Mutating a nanobody against a plant leucine-rich repeat protein

The target was a leucine-rich repeat-containing N-terminal plant-type domain-containing protein from Brassicaceae.

Target sequence: MRNALWEFKSEFYVQRPDWMDSDTQTEKWRNNADCCSWDGVSCDPKTGHVVALDLWNNYFSYPNSLNGPLRSNSSLFKLQHLQNLDLTRNNLSGILPDSIGDLKYLKNLSLSDCNLFGKIPYSHGNLSSLTHLDLSFNDLTGEIPASMGNLNYLASLQLDFNKLSGNFPHVILNLSELTNIRLGRSRSRNKKKMMTSQLSWQNDWLKKRQGDFTTKRDEIVVRSEIQS

Starting nanobody, numbered sequentially rather than by an antibody scheme: QVQLQESGGGLVQAGGSLRLSCAASGRTDSLATMGWFRQAPGKEREFVAAINWISGRTYDADSVKGRFAISRDNAKNTVYLQMNSLKPEDTAVYYCAATWGFSIRGGADYYDYWGQGTQVTVSS

Structure prediction before any mutation:
Amino acid sequence: MRNALWEFKSEFYVQRPDWMDSDTQTEKWRNNADCCSWDGVSCDPKTGHVVALDLWNNYFSYPNSLNGPLRSNSSLFKLQHLQNLDLTRNNLSGILPDSIGDLKYLKNLSLSDCNLFGKIPYSHGNLSSLTHLDLSFNDLTGEIPASMGNLNYLASLQLDFNKLSGNFPHVILNLSELTNIRLGRSRSRNKKKMMTSQLSWQNDWLKKRQGDFTTKRDEIVVRSEIQS
Amino acid sequence: QVQLQESGGGLVQAGGSLRLSCAASGRTDSLATMGWFRQAPGKEREFVAAINWISGRTYDADSVKGRFAISRDNAKNTVYLQMNSLKPEDTAVYYCAATWGFSIRGGADYYDYWGQGTQVTVSS
Repeated sequence: MRNALWEFKSEFYVQRPDWMDSDTQTEKWRNNADCCSWDGVSCDPKTGHVVALDLWNNYFSYPNSLNGPLRSNSSLFKLQHLQNLDLTRNNLSGILPDSIGDLKYLKNLSLSDCNLFGKIPYSHGNLSSLTHLDLSFNDLTGEIPASMGNLNYLASLQLDFNKLSGNFPHVILNLSELTNIRLGRSRSRNKKKMMTSQLSWQNDWLKKRQGDFTTKRDEIVVRSEIQS
Repeated sequence: QVQLQESGGGLVQAGGSLRLSCAASGRTDSLATMGWFRQAPGKEREFVAAINWISGRTYDADSVKGRFAISRDNAKNTVYLQMNSLKPEDTAVYYCAATWGFSIRGGADYYDYWGQGTQVTVSS
């Protein structure tokens, strides 16, 4: 695992401006140290497996970001016990590889604002433990894959500020744990309209879900209304 | 669906400290980020601090780094903002906010739920 993380660090470059006071996400990593002590790395205390990689970039203009494409053969995908992956605001500039589906224990995946393009891989349906997926603020295209209907624990799906197209994905209506979905508008036009769009998509999603309740009225309505 | 209630605001002398609390209730099980914003009179709402609900990692605005600390009590669904070394320019209404997303790229517009705000006034 330490070797995989060290190789992952080497797959990207960082340009830190001289005026910047803050450390980069991986600047303090040391190859002769236990990787469980590295910034942004968390390990299971019983097994020592790496379970979280949180390399979120807190700068708004991409200074000090990790730069380079996330390749299908990345050493990242050797971290098979990973439950949390957050690479938000790093310049990954490329497509999402099918290999992301190999991280079968992921509960939380954020690749928001990463300059990603292309389609969401069908292999995202392999992430059966996923509870939070955030791919917002990218240039992703195409339809939401039908395999997303396999994500039975999914509670939060953020796909806004992309270039997604196609019909509303009816498979999403079957995800009983899903409480929030955002399907975005264009990045270039919609900063002021983002709140309004978000409310519109949430309302449309709720209306479709309530319609399903009406269709299955004897089975569902009593439990849902008692809980609220 | 999610209600946020701030508390702990008030009047404090420069150099003093306050701790703000934000209790979350309702359907909180899918929240991904909670944070604090502030709005001074005549200014736009600005980011103060955020915490990733899943990893516990925190993020601070440069203007408060080293003086303010965000934290969470998992058992109480409550987020805190410890504010030390307060300055008159910290005077503002402080808002708790929450969202399903992990990115703060969208700023205030990206947050789905907001509290009503609590006034902090720092006197010289």

All structures and binding effects described here were predicted, and none was measured.

The first variant put aspartate in place of the nanobody's Ser30 and serine in place of Arg57, and was predicted to impair binding. In the parent, the backbone of Ser30 hydrogen-bonded to target His132, while Arg57 lay against target Asp54. The variant could not be placed reliably. Losing a positive charge beside that aspartate may have hurt, but either mutation could have been responsible.

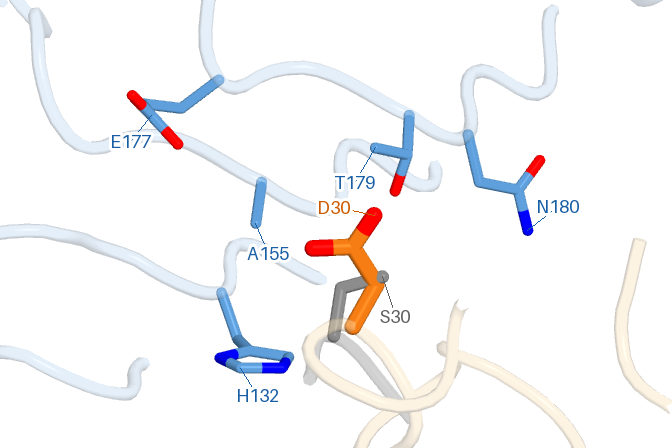
Aspartate in place of Ser30, overlaid on the parent's pose near target His132 and Thr179, with the old side chain gray, the new one orange and target residues blue. These views use one predicted model apiece and draw its polar contacts as dashes; the description keeps to bonds found in a majority of the models.

Asparagine in place of Ser30 left predicted binding about the same. The pose shifted, but this CDR1 residue kept its bond to target His132, a backbone contact that needs no particular side chain. The starting design remained the parent.

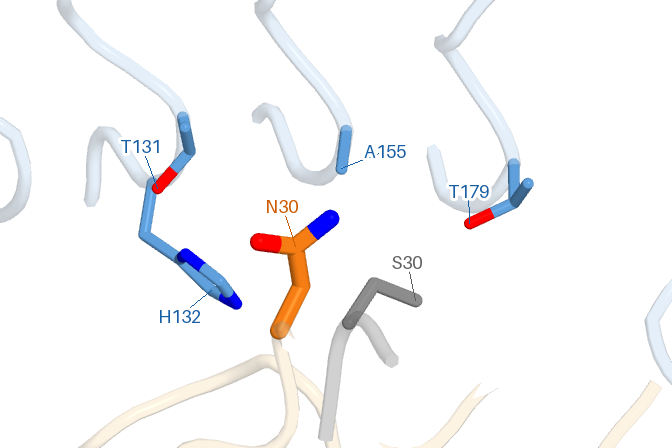
Asparagine in place of Ser30, near target His132, Ala155 and Thr179.

Tyrosine in place of Thr99 and aspartate in place of Arg105, both in CDR3, were predicted to impair binding. Thr99 had only grazed target Arg182, whereas Arg105 had formed a salt bridge with target Asp113. An aspartate might repel that partner, though no dependable pose emerged to show it.

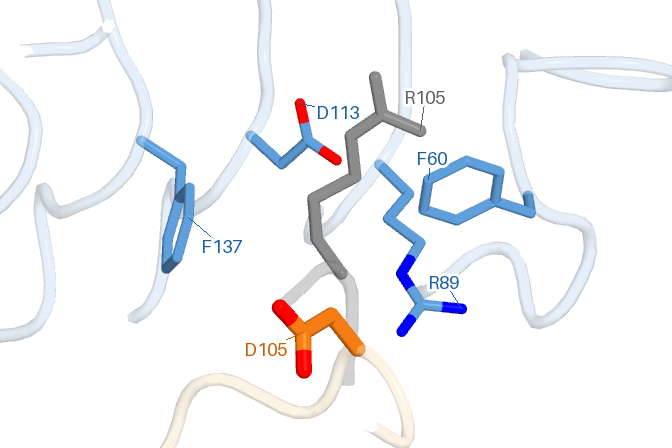
Aspartate in place of Arg105, near target Arg89, Asp113 and Phe137.

Valine in place of Ile54, with glutamine in place of Phe102, also impaired modelled binding. Both original residues had rested against target Asn108, and Phe102 also reached target Ser110, His132 and Asp134. The new arrangement was uncertain, but a shorter branch and a flexible amide would plausibly cover these strands less well.

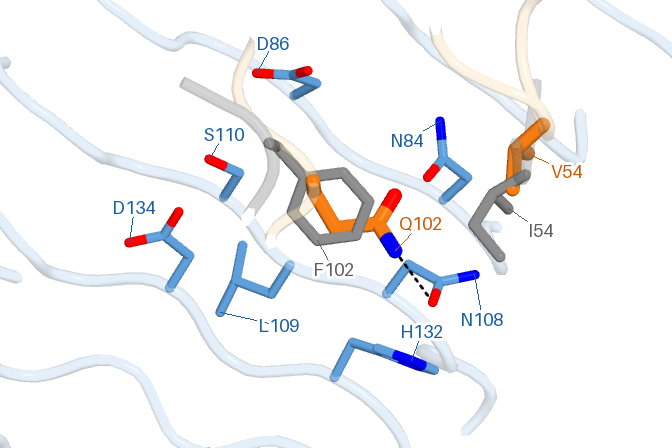
Glutamine in place of Phe102 and valine in place of Ile54, near target Asn108, Ser110 and His132.

Threonine in place of Ser55 and leucine in place of Gly106 were predicted to improve binding. Position 55 gave up a hydrogen bond to target Asp54, while the leucine found a hydrophobic partner in target Phe60. The pose shifted: binder Ser103 gained hydrogen bonds to target Thr88 and Ser110, and Arg105 traded its salt bridge with target Asp113 for one with Asp134. Neither mutation could be credited alone, and both were carried forward.

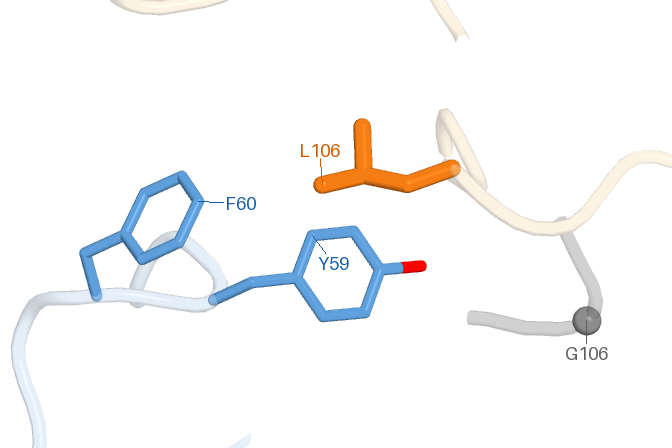
Leucine in place of Gly106, near target Tyr59 and Phe60, with the old binder overlaid on the new pose.

Against this new parent, asparagine in place of Ile54 and lysine in place of Arg57 were predicted to impair binding. Ile54 had contacted target Asn108, and Arg57 had lain against target Trp56 while forming a salt bridge with Asp54. Lysine kept the charge, so side-chain shape may have mattered at either site, although the variant's contacts were unresolved.

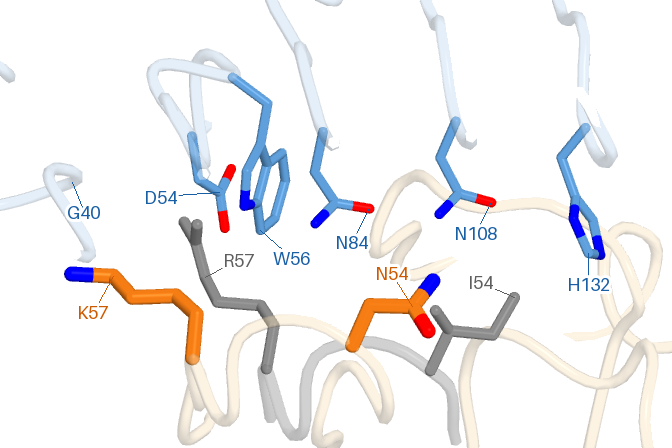
Lysine in place of Arg57 and asparagine in place of Ile54, near target Asp54, Trp56 and Asn108.

Next came leucine in place of Trp53 and glycine in place of Leu106, which impaired predicted binding. Trp53 had made no steady target contact, while Leu106 had leaned on target Phe60. Losing that packing, or loosening the loop with glycine, was a possible cause, but there was no trustworthy pose to check.

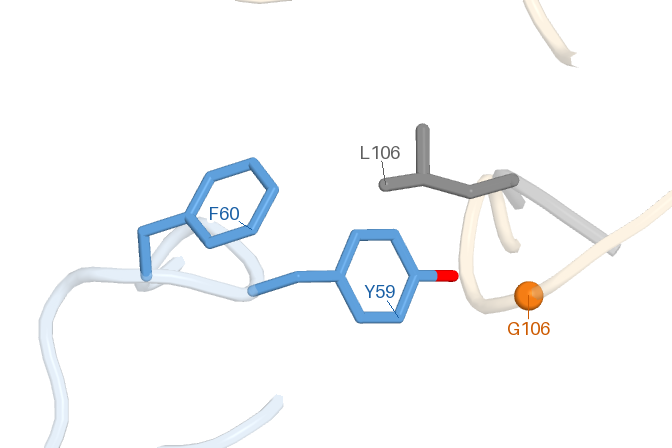
Glycine in place of Leu106, overlaid on the parent's pose near target Tyr59 and Phe60.

Isoleucine in place of Ser103 and methionine in place of Arg105 were predicted to impair binding severely. Ser103 had hydrogen-bonded to target Thr88 and Ser110, and Arg105 to target Ser112 and Ser136, besides pairing with Asp134. The variant found no convincing fit, perhaps because nonpolar side chains could not satisfy this polar patch.

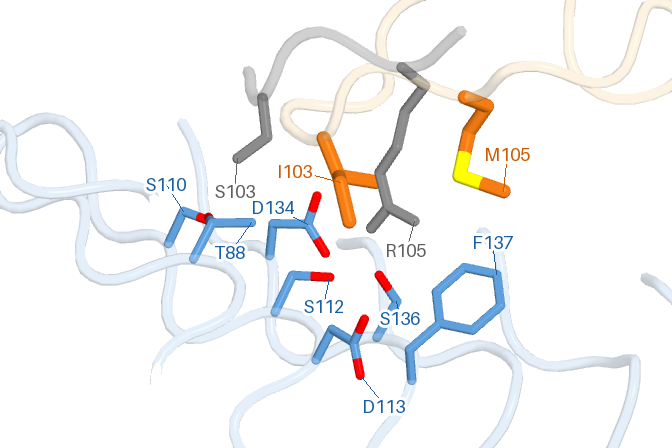
Isoleucine in place of Ser103 and methionine in place of Arg105, near target Thr88, Ser110 and Asp134.

Tyrosine in place of Arg57, on its own, greatly impaired computed binding. Its contacts could not be established, but a neutral ring cannot reproduce the salt bridge to target Asp54, and its bulk may have fitted poorly beside target Trp56.

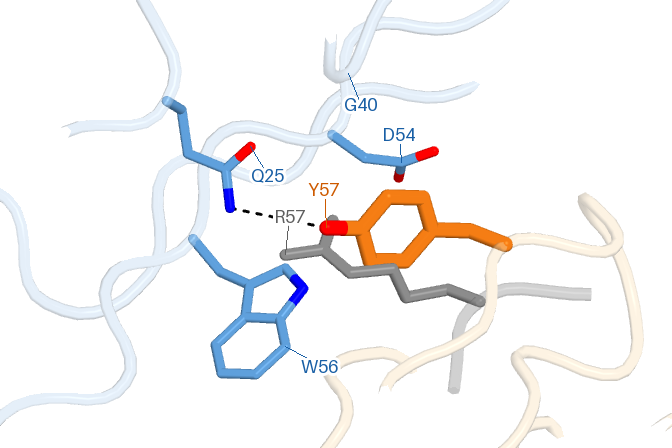
Tyrosine in place of Arg57, near target Asp54 and Trp56.

Asparagine in place of Ser30, now with alanine in place of Gly101, was predicted to improve binding. Position 30 exchanged a hydrogen bond to target Thr179 for a backbone bond to His132 and packing against Ala155. Ala101 just brushed target Ser156 and Gln158. Since asparagine alone had made little difference, alanine may have helped by stiffening CDR3, though that earlier comparison used another parent. Both mutations were kept.

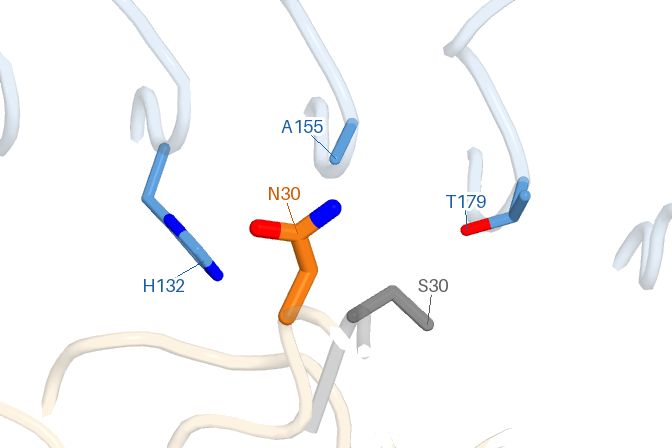
Asparagine in place of Ser30, beside target His132, Ala155 and Thr179.

With leucine in place of both Asn30 and Ile54, the prediction was impaired binding. The pose moved, and the leucines only skimmed their predecessors' partners, target His132 and Asn108. Binder Trp100 also lost its backbone bond to target Ser156. Hydrophobic character was apparently no substitute for fit.

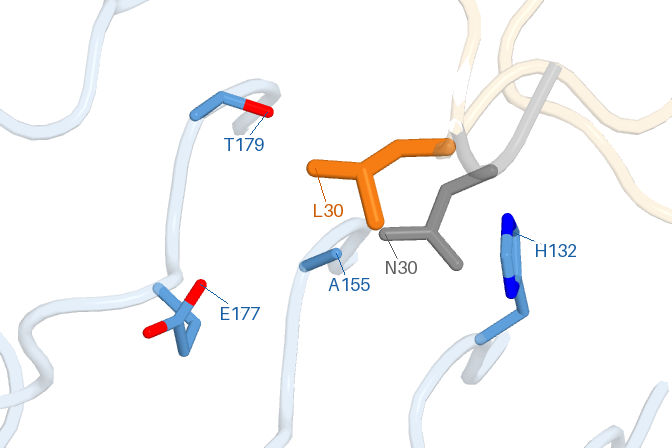
Leucine in place of Asn30, near target His132 and Ala155.

Lysine in place of Arg105 was predicted to improve binding, and joined the parent. It preserved the salt bridge to target Asp134 and the hydrogen bond to Ser136. Elsewhere, binder Phe102 gained packing against target Ser110 and binder Tyr110 bonded to target Asp160, while Ser103 lost its bond to target Thr88. The slimmer cation may have let its neighbours settle better.

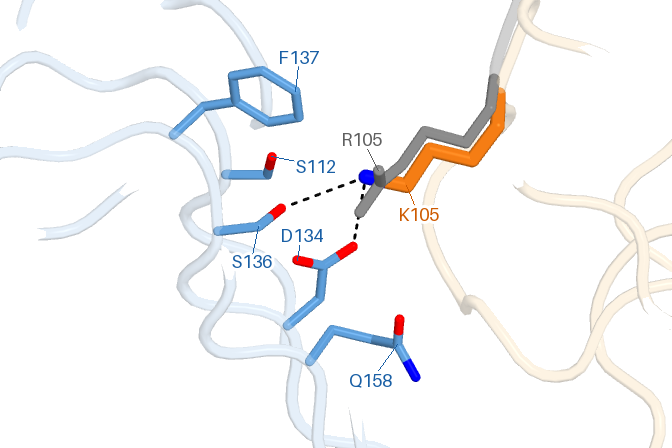
Lysine in place of Arg105, near target Ser112, Asp134 and Ser136.

Leucine in place of Trp53, paired with alanine in place of Tyr110, improved predicted binding as well, and both were retained. Position 53 still had no steady contact. Position 110 kept its backbone bond to target Arg182 but lost side-chain contacts with Phe137, Asp160 and Arg182, and binder Leu106 left target Phe60. Meanwhile, binder Trp100, Phe102 and Ser103 gained contacts with target Ser156, Asn84 and Thr88, respectively. This mixed exchange did not clearly explain the gain.

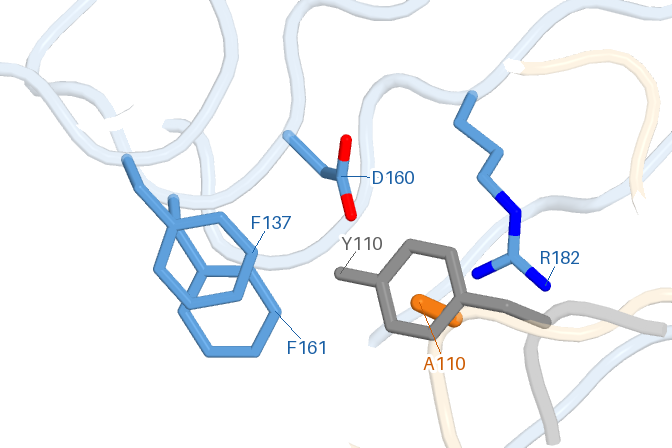
Alanine in place of Tyr110, near target Phe137, Asp160 and Arg182.

Leucine in place of Arg57 was predicted to impair binding. The leucine settled against target Trp56, but the salt bridge, hydrogen bond and packing with target Asp54 all disappeared. As with tyrosine, a neutral side chain seemed unable to make up for that polar attachment.

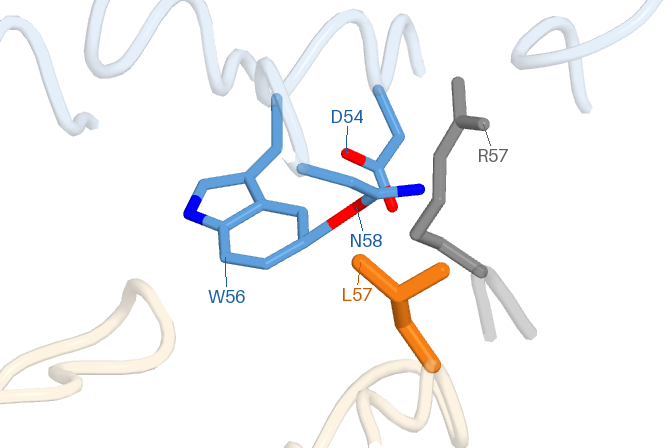
Leucine in place of Arg57, near target Asp54, Trp56 and Asn58.

Histidine in place of Lys105 and glutamate in place of Ala110 sharply impaired modelled binding. Lys105 had engaged target Asp134, Ser112 and Ser136, and the backbone of Ala110 had bonded to target Arg182. Histidine, shorter and mostly neutral, would probably serve that aspartate poorly, but with two mutations and no reliable pose, the cause stayed open.

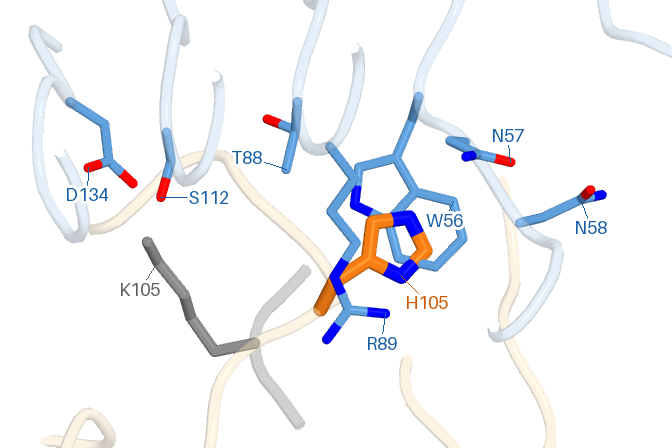
Histidine in place of Lys105, overlaid on the parent's pose near target Arg89, Ser112 and Asp134.

Glycine in place of Ile54 and aspartate in place of Tyr111 were predicted to impair binding greatly. Ile54 had packed against target Asn108, while Tyr111 had scarcely reached target Arg182. The variant's placement was uncertain, and either lost packing or altered loop shape could have contributed.

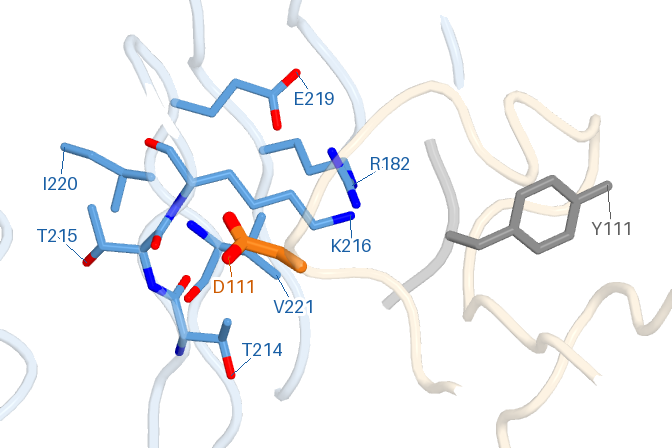
Aspartate in place of Tyr111, overlaid on the parent's pose near target Arg182, Lys216 and Glu219.

Serine in place of Ile54, with histidine in place of Trp100, also strongly impaired predicted binding. Serine lost hold of target Asn108. Histidine kept the backbone bond to target Ser156 and contact with Asn180, but lacked tryptophan's packing against Ala155, Ser156 and Thr179. Binder Asn30, Arg57 and Ile104 lost contacts too, suggesting that the smaller side chains loosened the wider interface.

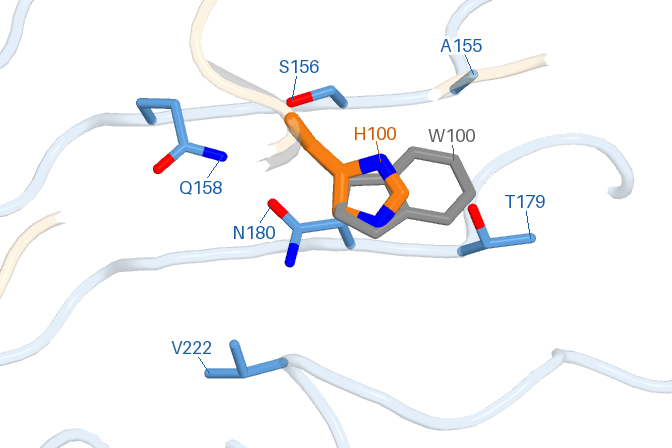
Histidine in place of Trp100, near target Ala155, Ser156, Thr179 and Asn180.

The best design therefore carried Asn30, Leu53, Thr55, Ala101, Lys105, Leu106 and Ala110. Together these were predicted to improve binding greatly over the start, with moderate confidence in the modelled interface.

Final sequence: QVQLQESGGGLVQAGGSLRLSCAASGRTDNLATMGWFRQAPGKEREFVAAINLITGRTYDADSVKGRFAISRDNAKNTVYLQMNSLKPEDTAVYYCAATWAFSIKLGADAYDYWGQGTQVTVSS

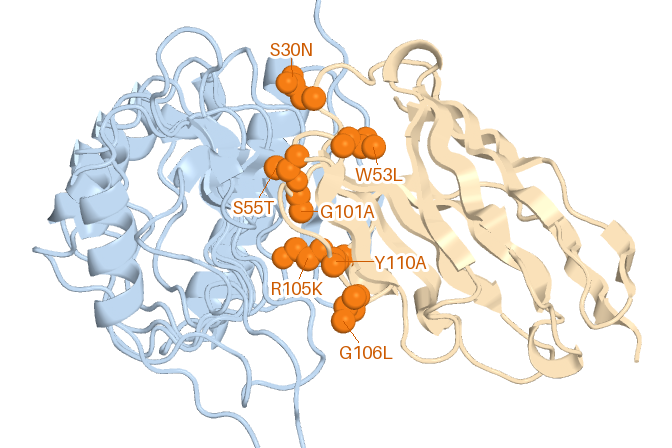
The final complex, with the target pale blue, the binder pale orange and side chains that differ from the start as orange spheres.

For this target, the predictions favored large aromatic side chains in CDR3, with Trp100 covering target Ala155, Ser156, Thr179 and Asn180, and Phe102 lying across the strands around target Asp86 and Asn108. Beside them, binder Ile54 packed against target Asn108, binder Tyr59 and Ile104 against target Trp56, and the small, polar Ser103 bonded to target Thr88.

The clearest evidence, from single mutations, favored arginine at binder position 57, facing target Asp54, and lysine over arginine at 105, facing target Asp134. Binder Asp112, never varied, paired with target Arg182. At binder positions 30 and 110 the hydrogen bonds came from the backbone, and alanine sufficed at 110.

The predictions argued against neutral residues at 57. They also disfavored removing the positive charge at 105, making 103 hydrophobic, or replacing Ile54, Trp100 or Phe102 with smaller or more polar residues, though those lessons came from paired mutations and were less certain.